Researcher: The target's only tyrosine sits on a strand at the binding site, across from a helix rich in acidic residues. The protein is a DUF6894 domain-containing protein from Mesorhizobium, and the binder is a nanobody.

Target: MARFFFDLTDNGTPYPDTEGTELASLDAAEDEAARALFEIVKDQVPGGTFRQVAFQVHDGTSISLFEVKVTCEVTRAAHSDDRPLEA

Starting nanobody: QVQLQESGGGLVQPGGSLRLSCAASGFTLGDYPMSWVRQAPGEGREWVSYINDDGSSTYYADSVKGRFTIARDNVKNTLYLLMDSLKSDDTAVYYCARAFGAGLLIRYPELFRVWGQGTQVTVSS

Predicted structure:
Amino acid sequence: MARFFFDLTDNGTPYPDTEGTELASLDAAEDEAARALFEIVKDQVPGGTFRQVAFQVHDGTSISLFEVKVTCEVTRAAHSDDRPLEA
Amino acid sequence: QVQLQESGGGLVQPGGSLRLSCAASGFTLGDYPMSWVRQAPGEGREWVSYINDDGSSTYYADSVKGRFTIARDNVKNTLYLLMDSLKSDDTAVYYCARAFGAGLLIRYPELFRVWGQGTQVTVSS
């Protein structure tokens, strides 16, 4: 068991984790972070063509262990015009 | 429209009790975990309690453990917070919110998208 701290960023807005979570391994921390980020994206309507949520995971010090990031992006084809014409 | 509406707040003496209700409309409450979150004047939001979708798991902040009880009635589409042994420190606006299933996300109420308008609880002699 180790304690992991999951600092969240949502489109640049930081939400630091001061409490931490006890988990069995780095693999467990990666899985927990990914599962949580998917819930954030799934439950919320994206506010446009881009949403990026990430956990920067650390051990309670300044030492970063890893980052998990989920990006939702809408990219339109070059010849596509989905916007209504001005009438 | 997806809406949550709290009720049951009021002025109460220390040691008293209140029951808060949160009526959901526009969605099925039983499909979602729910939280109560409070905000005292001049303070940030403080998570109070969490209940999973079928009511089998409940969690409480240390500051309210043993005094508050979260409950849900999925048939009536309503969430409850039963508050006993109220203290002046419990004075706040109480919000219900649609939460996430991942326990990690309890600590991030700023991410919840469906909120009620809040109900005032005031504990004073």
């Amino acid at each position: 068991m180790a304690r992991f701290f999951f600092d969240l960023t949502d489109n640049g807005t930081p939400y630091p984790d001061t409490e931490g979570t006890e988990l069995a391994s780095l693999d467990a921390a990666e899985d927990e972070a990914a599962r949580a980020l998917f819930e954030i994206v799934k439950d919320q309507v994206p506010g446009g063509t881009f949403r990026q949520v990430a956990f920067q995971v650390h051990d309670g010090t300044s030492i970063s262990l890893f980052e998990v990031k989920v990006t939702c992006e809408v990219t339109r084809a070059a010849h596509s015009d989905d916007r209504p014409l001005e009438a | 429209q997806v809406q949550l509406q709290e009720s049951g707040g009021g002025l109460v003496q220390p040691g008293g009790s209140l029951r808060l209700s949160c009526a959901a409309s526009g969605f099925t409450l039983g499909d979602y975990p729910m939280s109560w979150v409070r905000q005292a004047p001049g303070e940030g939001r403080e998570w109070v309690s969490y209940i999973n979708d079928d009511g089998s798991s409940t969690y409480y902040a240390d500051s309210v453990k043993g005094r508050f009880t979260i409950a849900r009635d999925n048939v009536k589409n309503t969430l409850y917070l039963l508050m006993d042994s109220l203290k002046s420190d419990d004075t706040a606006v109480y919000y219900c919110a649609r939460a996430f299933g991942a326990g990690l996300l309890i600590r991030y109420p700023e991410l919840f998208r469906v909120w009620g308008q809040g109900t005032q609880v005031t504990v004073s002699s």

Modeller: All structures and binding changes here are computed predictions, not laboratory measurements. Numbering is sequential along each chain, not an antibody scheme. Positions 98 to 113 belong to the binder's CDR3 loop. Each mutant is built on and compared with the template, the best design so far.

Researcher: Should I expect Ala102→Tyr/Leu111→Trp to leave binding intact, or change it?

Modeller: Change it for the worse, by prediction. Ala102 rests against target Ala36, and Leu111 fits among target Leu8, Tyr15 and Ile40. Large rings may crowd either spot, but the mutant has no reliable placement to show this.

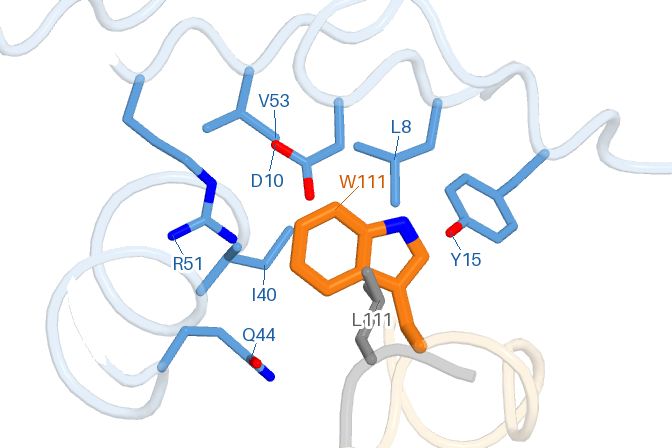
Leu111→Trp near target Leu8, Tyr15 and Ile40, with the old side chain gray, the new one orange and target residues blue. Each close-up shows one of several predicted models, with close polar atoms joined by dashes; the text goes by what most predictions agree on, which may be fewer bonds.

Researcher: In what direction, if any, would Phe100→Asn/Glu110→Trp move binding?

Modeller: Downward, as modelled. Phe100 lies along the target helix at Glu39, Ile40 and Asp43, while Glu110 touches target Tyr15. Small, polar asparagine may cover the helix less well, though the new arrangement is uncertain.

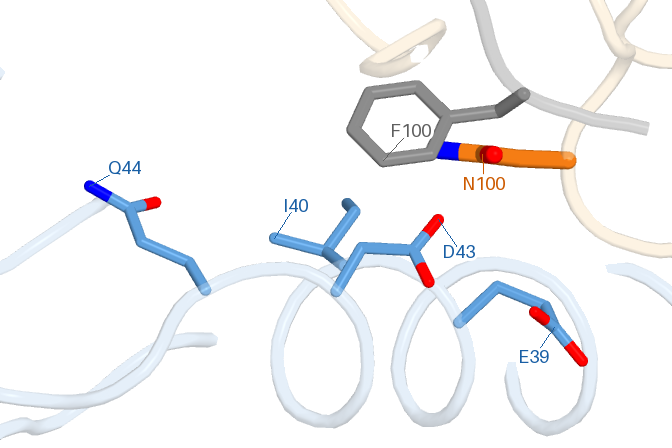
Phe100→Asn beside target Glu39, Ile40 and Asp43.

Researcher: Does Arg107→Lys/Arg113→Lys disrupt association?

Modeller: No, predicted association is about the same, and the template stays. Lys107 keeps the salt bridge to target Asp17 and hydrogen bond to Thr21, losing the Glu19 bridge but reaching the Gly20 backbone. Lys113 loses a hydrogen bond to target Gln44 and only grazes the surface. Keeping the positive charges may be enough here.

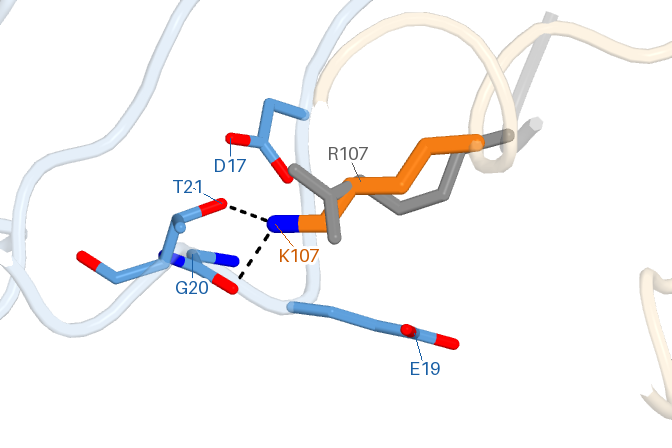
Arg107→Lys among target Asp17, Glu19, Gly20 and Thr21.

Researcher: Would Phe100→Tyr/Leu105→Arg be a stronger or a weaker candidate?

Modeller: Weaker, the prediction suggests, with no dependable bound structure. Leu105 covers target Ala36 and Ile40, a nonpolar patch that probably suits a charge poorly. The hydroxyl added at 100 could also contribute.

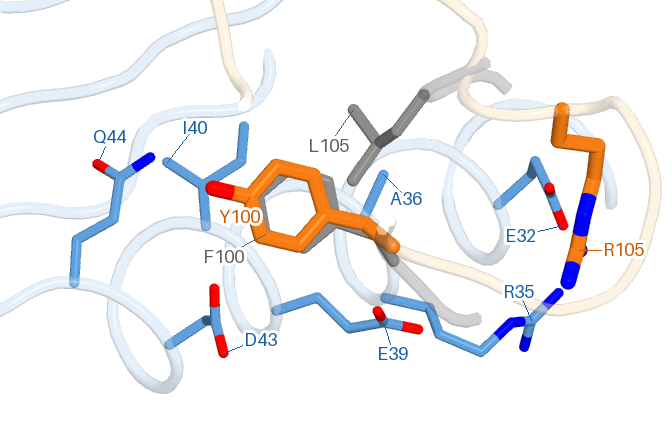
Phe100→Tyr/Leu105→Arg laid onto the template's pose, near target Ala36, Glu39 and Ile40.

Researcher: Would Tyr32→Pro/Arg107→Ser be worth keeping?

Modeller: No, computed binding declines. Serine cannot reproduce Arg107's salt bridges to target Asp17 and Glu19. The binder's Tyr32, in CDR1, only brushes target Asp43, but proline might distort its loop. With the geometry unresolved, both explanations are inferences.

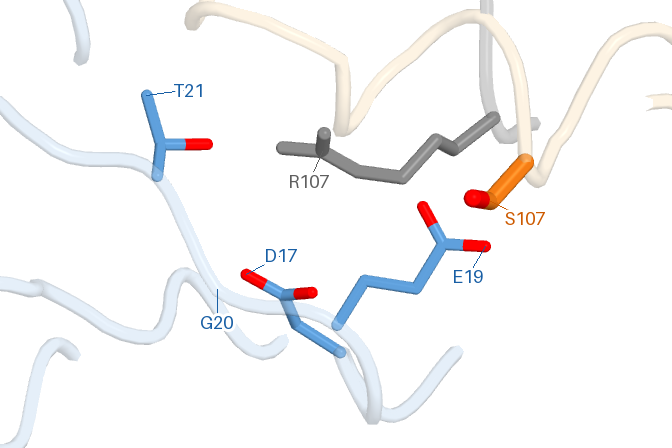
Arg107→Ser near target Asp17, Glu19 and Thr21.

Researcher: Should Tyr108→Arg/Leu111→Val leave binding intact, or change it?

Modeller: Change it greatly for the better, by prediction, so this becomes the template. Arg108 gives up the tyrosine's packing against target Leu8, Tyr15 and Phe55, but keeps the hydrogen bond to the Phe6 backbone and adds one to the Tyr15 backbone. Val111 retains only target Ile40. Arginine's several donors may suit these backbone groups, though the contacts, mostly losses, hardly explain so large a gain, and neither replacement is isolated.

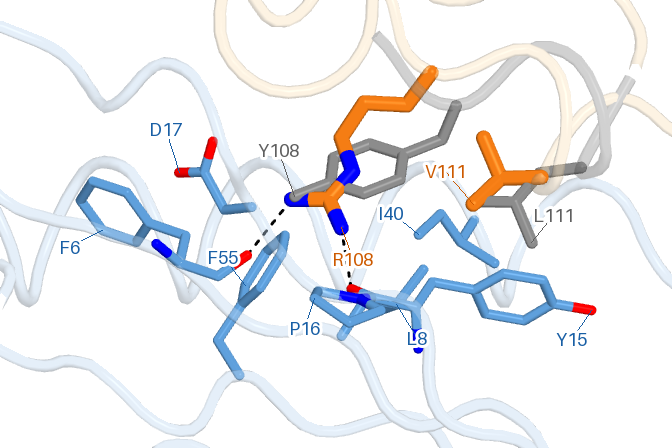
Tyr108→Arg/Leu111→Val with target Phe6, Leu8, Tyr15 and Ile40.

Researcher: Which way, if any, would Leu105→Tyr/Arg108→Leu move binding?

Modeller: Sharply downward in the model, leaving no trustworthy placement. Leucine's side chain cannot make Arg108's hydrogen bonds, and tyrosine may be too bulky over target Ala36 and Ile40.

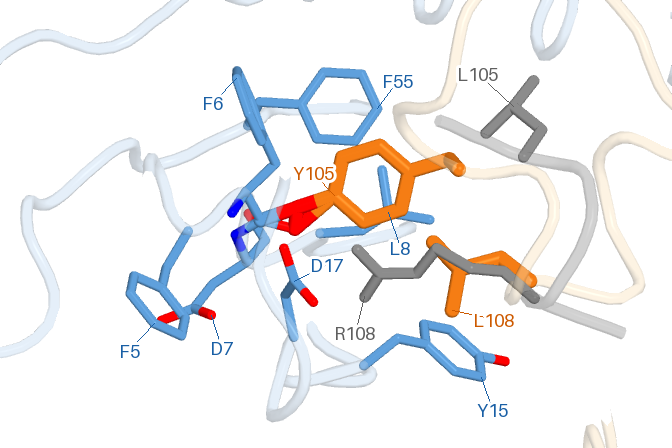
Leu105→Tyr/Arg108→Leu with target Phe6, Tyr15 and Phe55.

Researcher: Does Gly101→Arg/Pro109→Val disrupt association?

Modeller: No, predicted association is promoted, and both replacements join the template. Arg101 keeps glycine's backbone hydrogen bond to target Glu39, and position 109 has no lasting target contact before or after. The contacts don't explain the gain; loop shape or attraction to the acidic helix might.

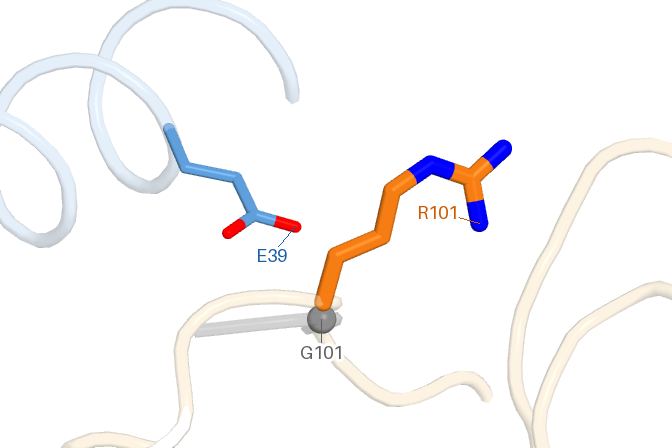
Gly101→Arg beside target Glu39.

Researcher: Would Ala102→Ser/Gly103→Ile be a stronger or a weaker candidate?

Modeller: Stronger, as modelled, and it becomes the template. Ser102 keeps alanine's contacts with target Ala36 and Glu39 while its hydroxyl bonds to Glu32. Ile103 settles against target Thr21 and Glu32, where glycine has no steady contact, and Leu104 now reaches target Ala33. Both replacements plausibly help fill out the interface.

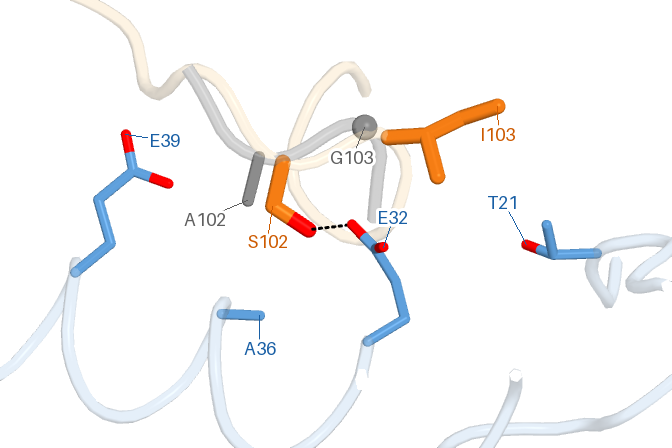
Ala102→Ser/Gly103→Ile with target Thr21, Glu32, Ala36 and Glu39.

Researcher: If Phe100→Pro/Arg113→Asp were adopted, would it be worth keeping?

Modeller: No, predicted binding declines. Pro100 touches target Glu39 but no longer Asp43. Asp113 loses the hydrogen bond to target Gln44 and brings a negative charge near Asp43, probably repelling it. The binder's Arg98 also loses its salt bridge to that aspartate.

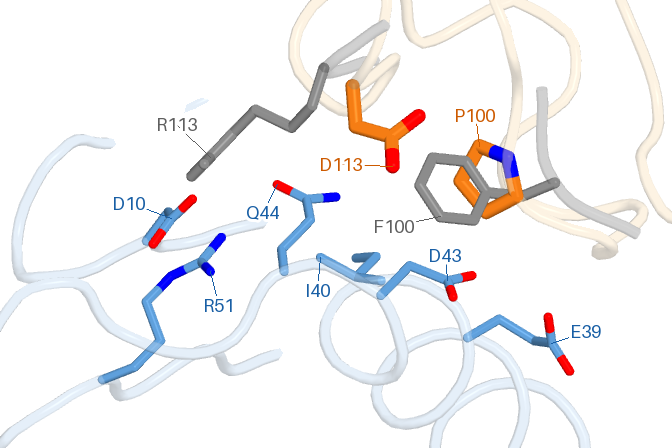
Phe100→Pro/Arg113→Asp near target Glu39, Asp43 and Gln44.

Researcher: Should I expect Leu104→Gln/Arg108→Glu to preserve binding, or change it?

Modeller: Expect a large change for the worse. Leu104 nestles among target Phe6, Thr21, Glu32, Ala33 and Ala36; glutamine keeps only Glu32 and Ala36, though it bonds to the Glu32 backbone. Glu108 loses arginine's hydrogen bonds and sits near target Asp17. Poorer packing and charge repulsion may both count.

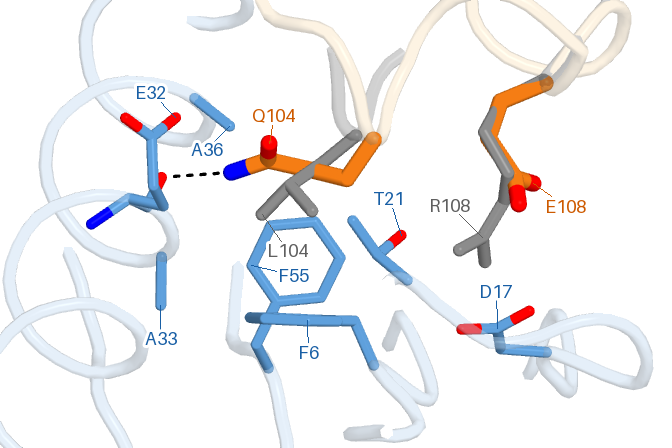
Leu104→Gln/Arg108→Glu with target Phe6, Asp17, Glu32 and Ala36.

Researcher: In what direction, if any, would Leu105→Ile/Glu110→Asp move binding?

Modeller: Downward, by prediction. Ile105 holds target Ile40 but loses Ala36, while Asp110 still touches target Tyr15. Ser102 and Ile103 both let go of target Glu32, suggesting that even modest changes in branching or length can shift the loop.

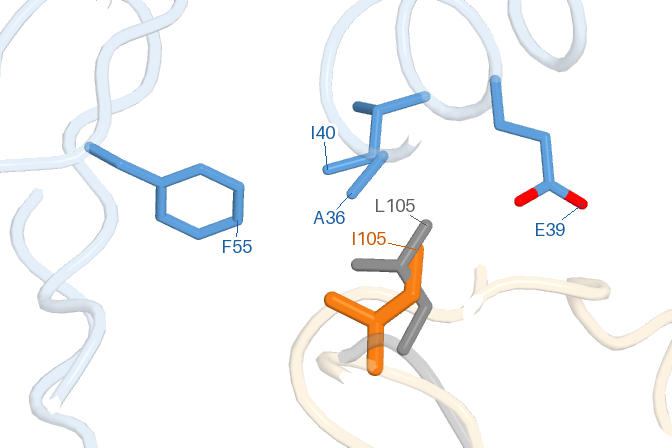
Leu105→Ile beside target Ala36 and Ile40.

Researcher: Does Phe100→Met/Leu104→Thr disrupt association?

Modeller: Yes, modelled association is weakened. Met100 preserves the contacts with target Glu39 and Asp43. Thr104 gains a hydrogen bond to target Glu32 but loses Ala33 and Ala36, so it may underfill the pocket, although methionine could share the blame.

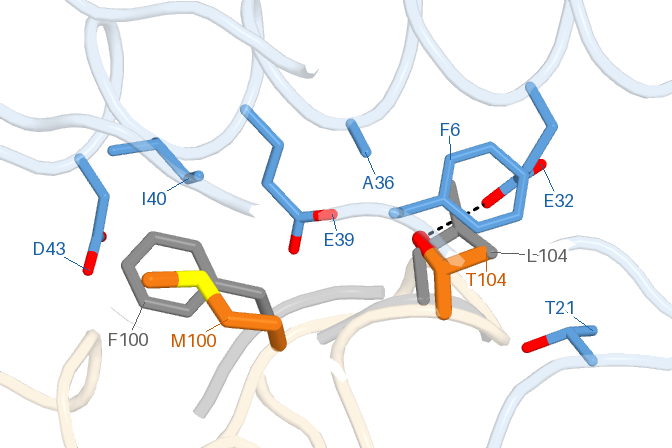
Phe100→Met/Leu104→Thr with target Phe6, Glu32, Glu39 and Asp43.

Researcher: Would Arg98→Gly/Arg108→Ser be a stronger or a weaker candidate?

Modeller: Far weaker, the prediction suggests. The salt bridge from Arg98 to target Asp43 disappears, as do Arg108's bonds to the target backbone. Both new residues seem too short to hold the surface.

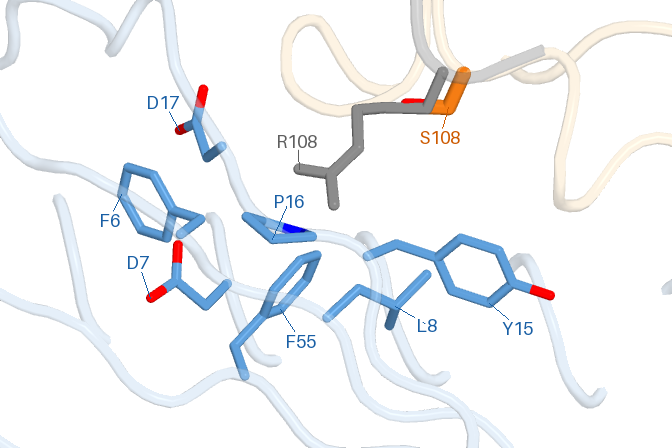
Arg108→Ser near target Phe6, Tyr15 and Asp17.

Researcher: Would Glu110→Trp/Arg113→Asp be worth keeping?

Modeller: No, computed binding falls steeply, and no convincing complex emerges. Tryptophan adds bulk beside target Tyr15, while aspartate probably exchanges Arg113's bond to target Gln44 for repulsion from Asp43.

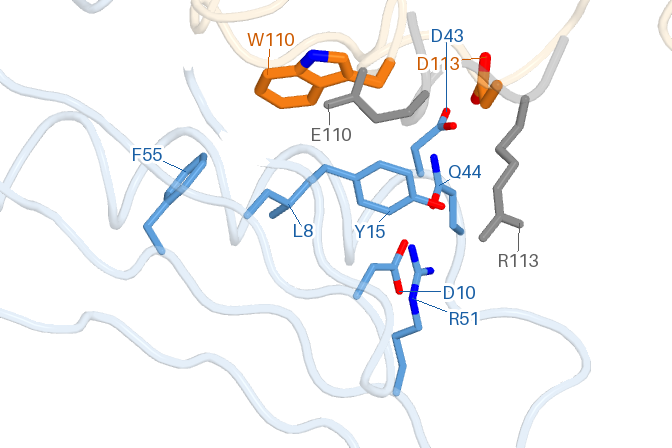
Glu110→Trp/Arg113→Asp laid onto the template's pose, near target Tyr15, Asp43 and Gln44.

Researcher: Should Leu105→Lys/Val111→Thr leave binding intact, or change it?

Modeller: Change it much for the worse, as modelled. Leu105 and Val111 both lean on target Ile40. A charge and a hydroxyl would likely be costly to bury there, though the mutant's placement is uncertain.

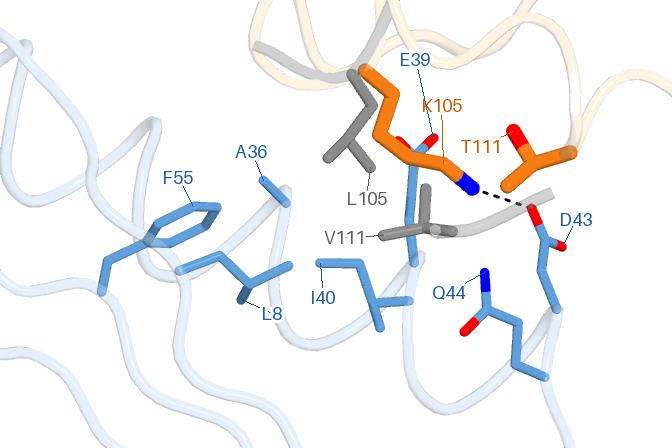
Leu105→Lys/Val111→Thr around target Ala36, Ile40 and Gln44.

Researcher: Which way, if any, would Arg101→Tyr/Leu104→Phe move binding?

Modeller: Far downward, by prediction. Tyr101 keeps the backbone bond to target Glu39 and adds packing there, but removes a positive charge. Phe104 reaches target Leu23 and loses Ala36, while Ile103 comes away from target Thr21 and Glu32. The ring at 104 may be too large for the loop to seat properly.

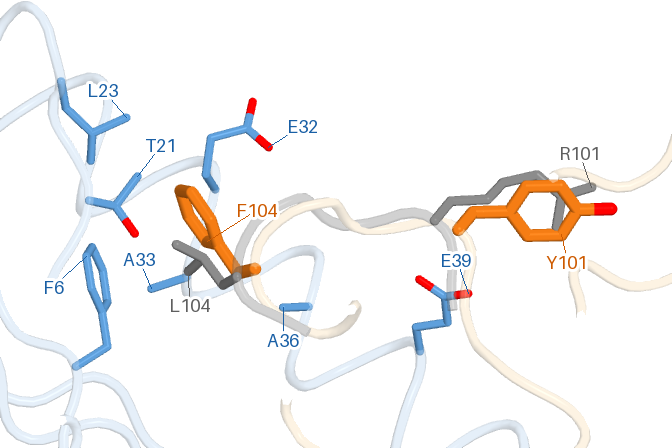
Arg101→Tyr/Leu104→Phe with target Phe6, Leu23, Ala36 and Glu39.

Researcher: Does Ser102→His/Glu110→Trp disrupt association?

Modeller: Yes, predicted association suffers. His102 keeps serine's contacts and adds packing against target Glu32 and Arg35, and Trp110 still meets target Tyr15. However, Ile103 loses target Thr21 and Glu32, and Leu104 loses Ala33. The larger residues may displace their neighbours.

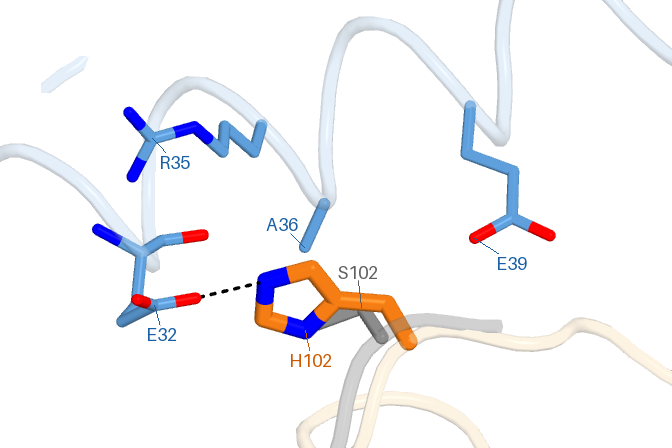
Ser102→His beside target Glu32, Arg35, Ala36 and Glu39.

Researcher: Would Ser102→Gly/Leu104→Asp be a stronger or a weaker candidate?

Modeller: Much weaker, as computed. Gly102 loses serine's hydrogen bonds and only skims target Glu32. Asp104 loses target Thr21, Ala33 and Ala36 and puts a negative charge beside Glu32, probably a poor match for a largely nonpolar pocket with an acidic rim.

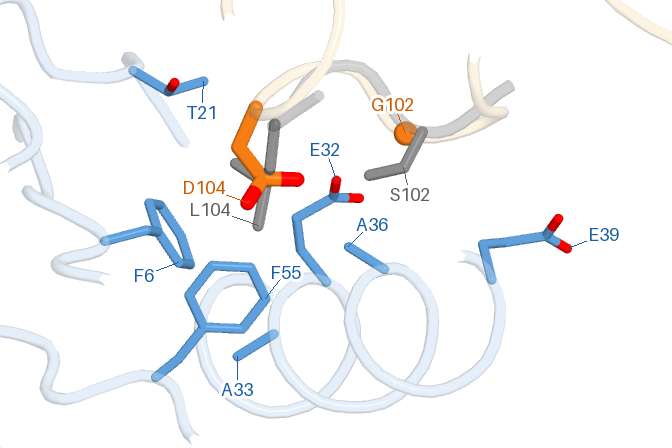
Ser102→Gly/Leu104→Asp with target Phe6, Glu32, Ala33 and Ala36.

Researcher: Which design is best overall?

Modeller: The template carrying Gly101→Arg/Ala102→Ser/Gly103→Ile/Tyr108→Arg/Pro109→Val/Leu111→Val. It is predicted to bind far better than the start, with a confidently modelled interface.

Its sequence: QVQLQESGGGLVQPGGSLRLSCAASGFTLGDYPMSWVRQAPGEGREWVSYINDDGSSTYYADSVKGRFTIARDNVKNTLYLLMDSLKSDDTAVYYCARAFRSILLIRRVEVFRVWGQGTQVTVSS

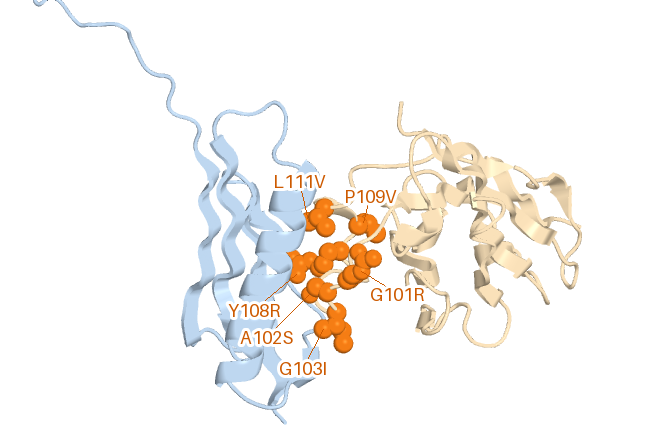
The whole final complex, with the target pale blue, the binder pale orange and side chains that differ from the start as orange spheres.

Researcher: What does this target want from a binder?

Modeller: The replacements come in pairs, so individual preferences are inferred. The predictions favor a CDR3 with an aliphatic centre: Ile103 against target Thr21 and Glu32, Leu104 between target Phe6 and the helix, and Leu105 and Val111 on target Ile40. Phe100 covers the helix, and Glu110 rests against target Tyr15.

Around that centre they favor hydrogen bond donors and positive charge: Arg108 for the target backbone at Phe6 and Tyr15, a small Ser102 for target Glu32, Arg98 for target Asp43 and Arg107 for the acidic loop at Glu19. Arg113 meets target Gln44, and the backbones of Arg101 and Ser102 hold target Glu39. Lysine seems tolerated at 107 and 113, at least in the starting design.

They disfavor polar, charged or aromatic replacements at 104 and 105, acidic residues at 108 and 113, and bulky rings at 102 and 110. An added contact seems a poor bargain when it unseats the neighbouring residues.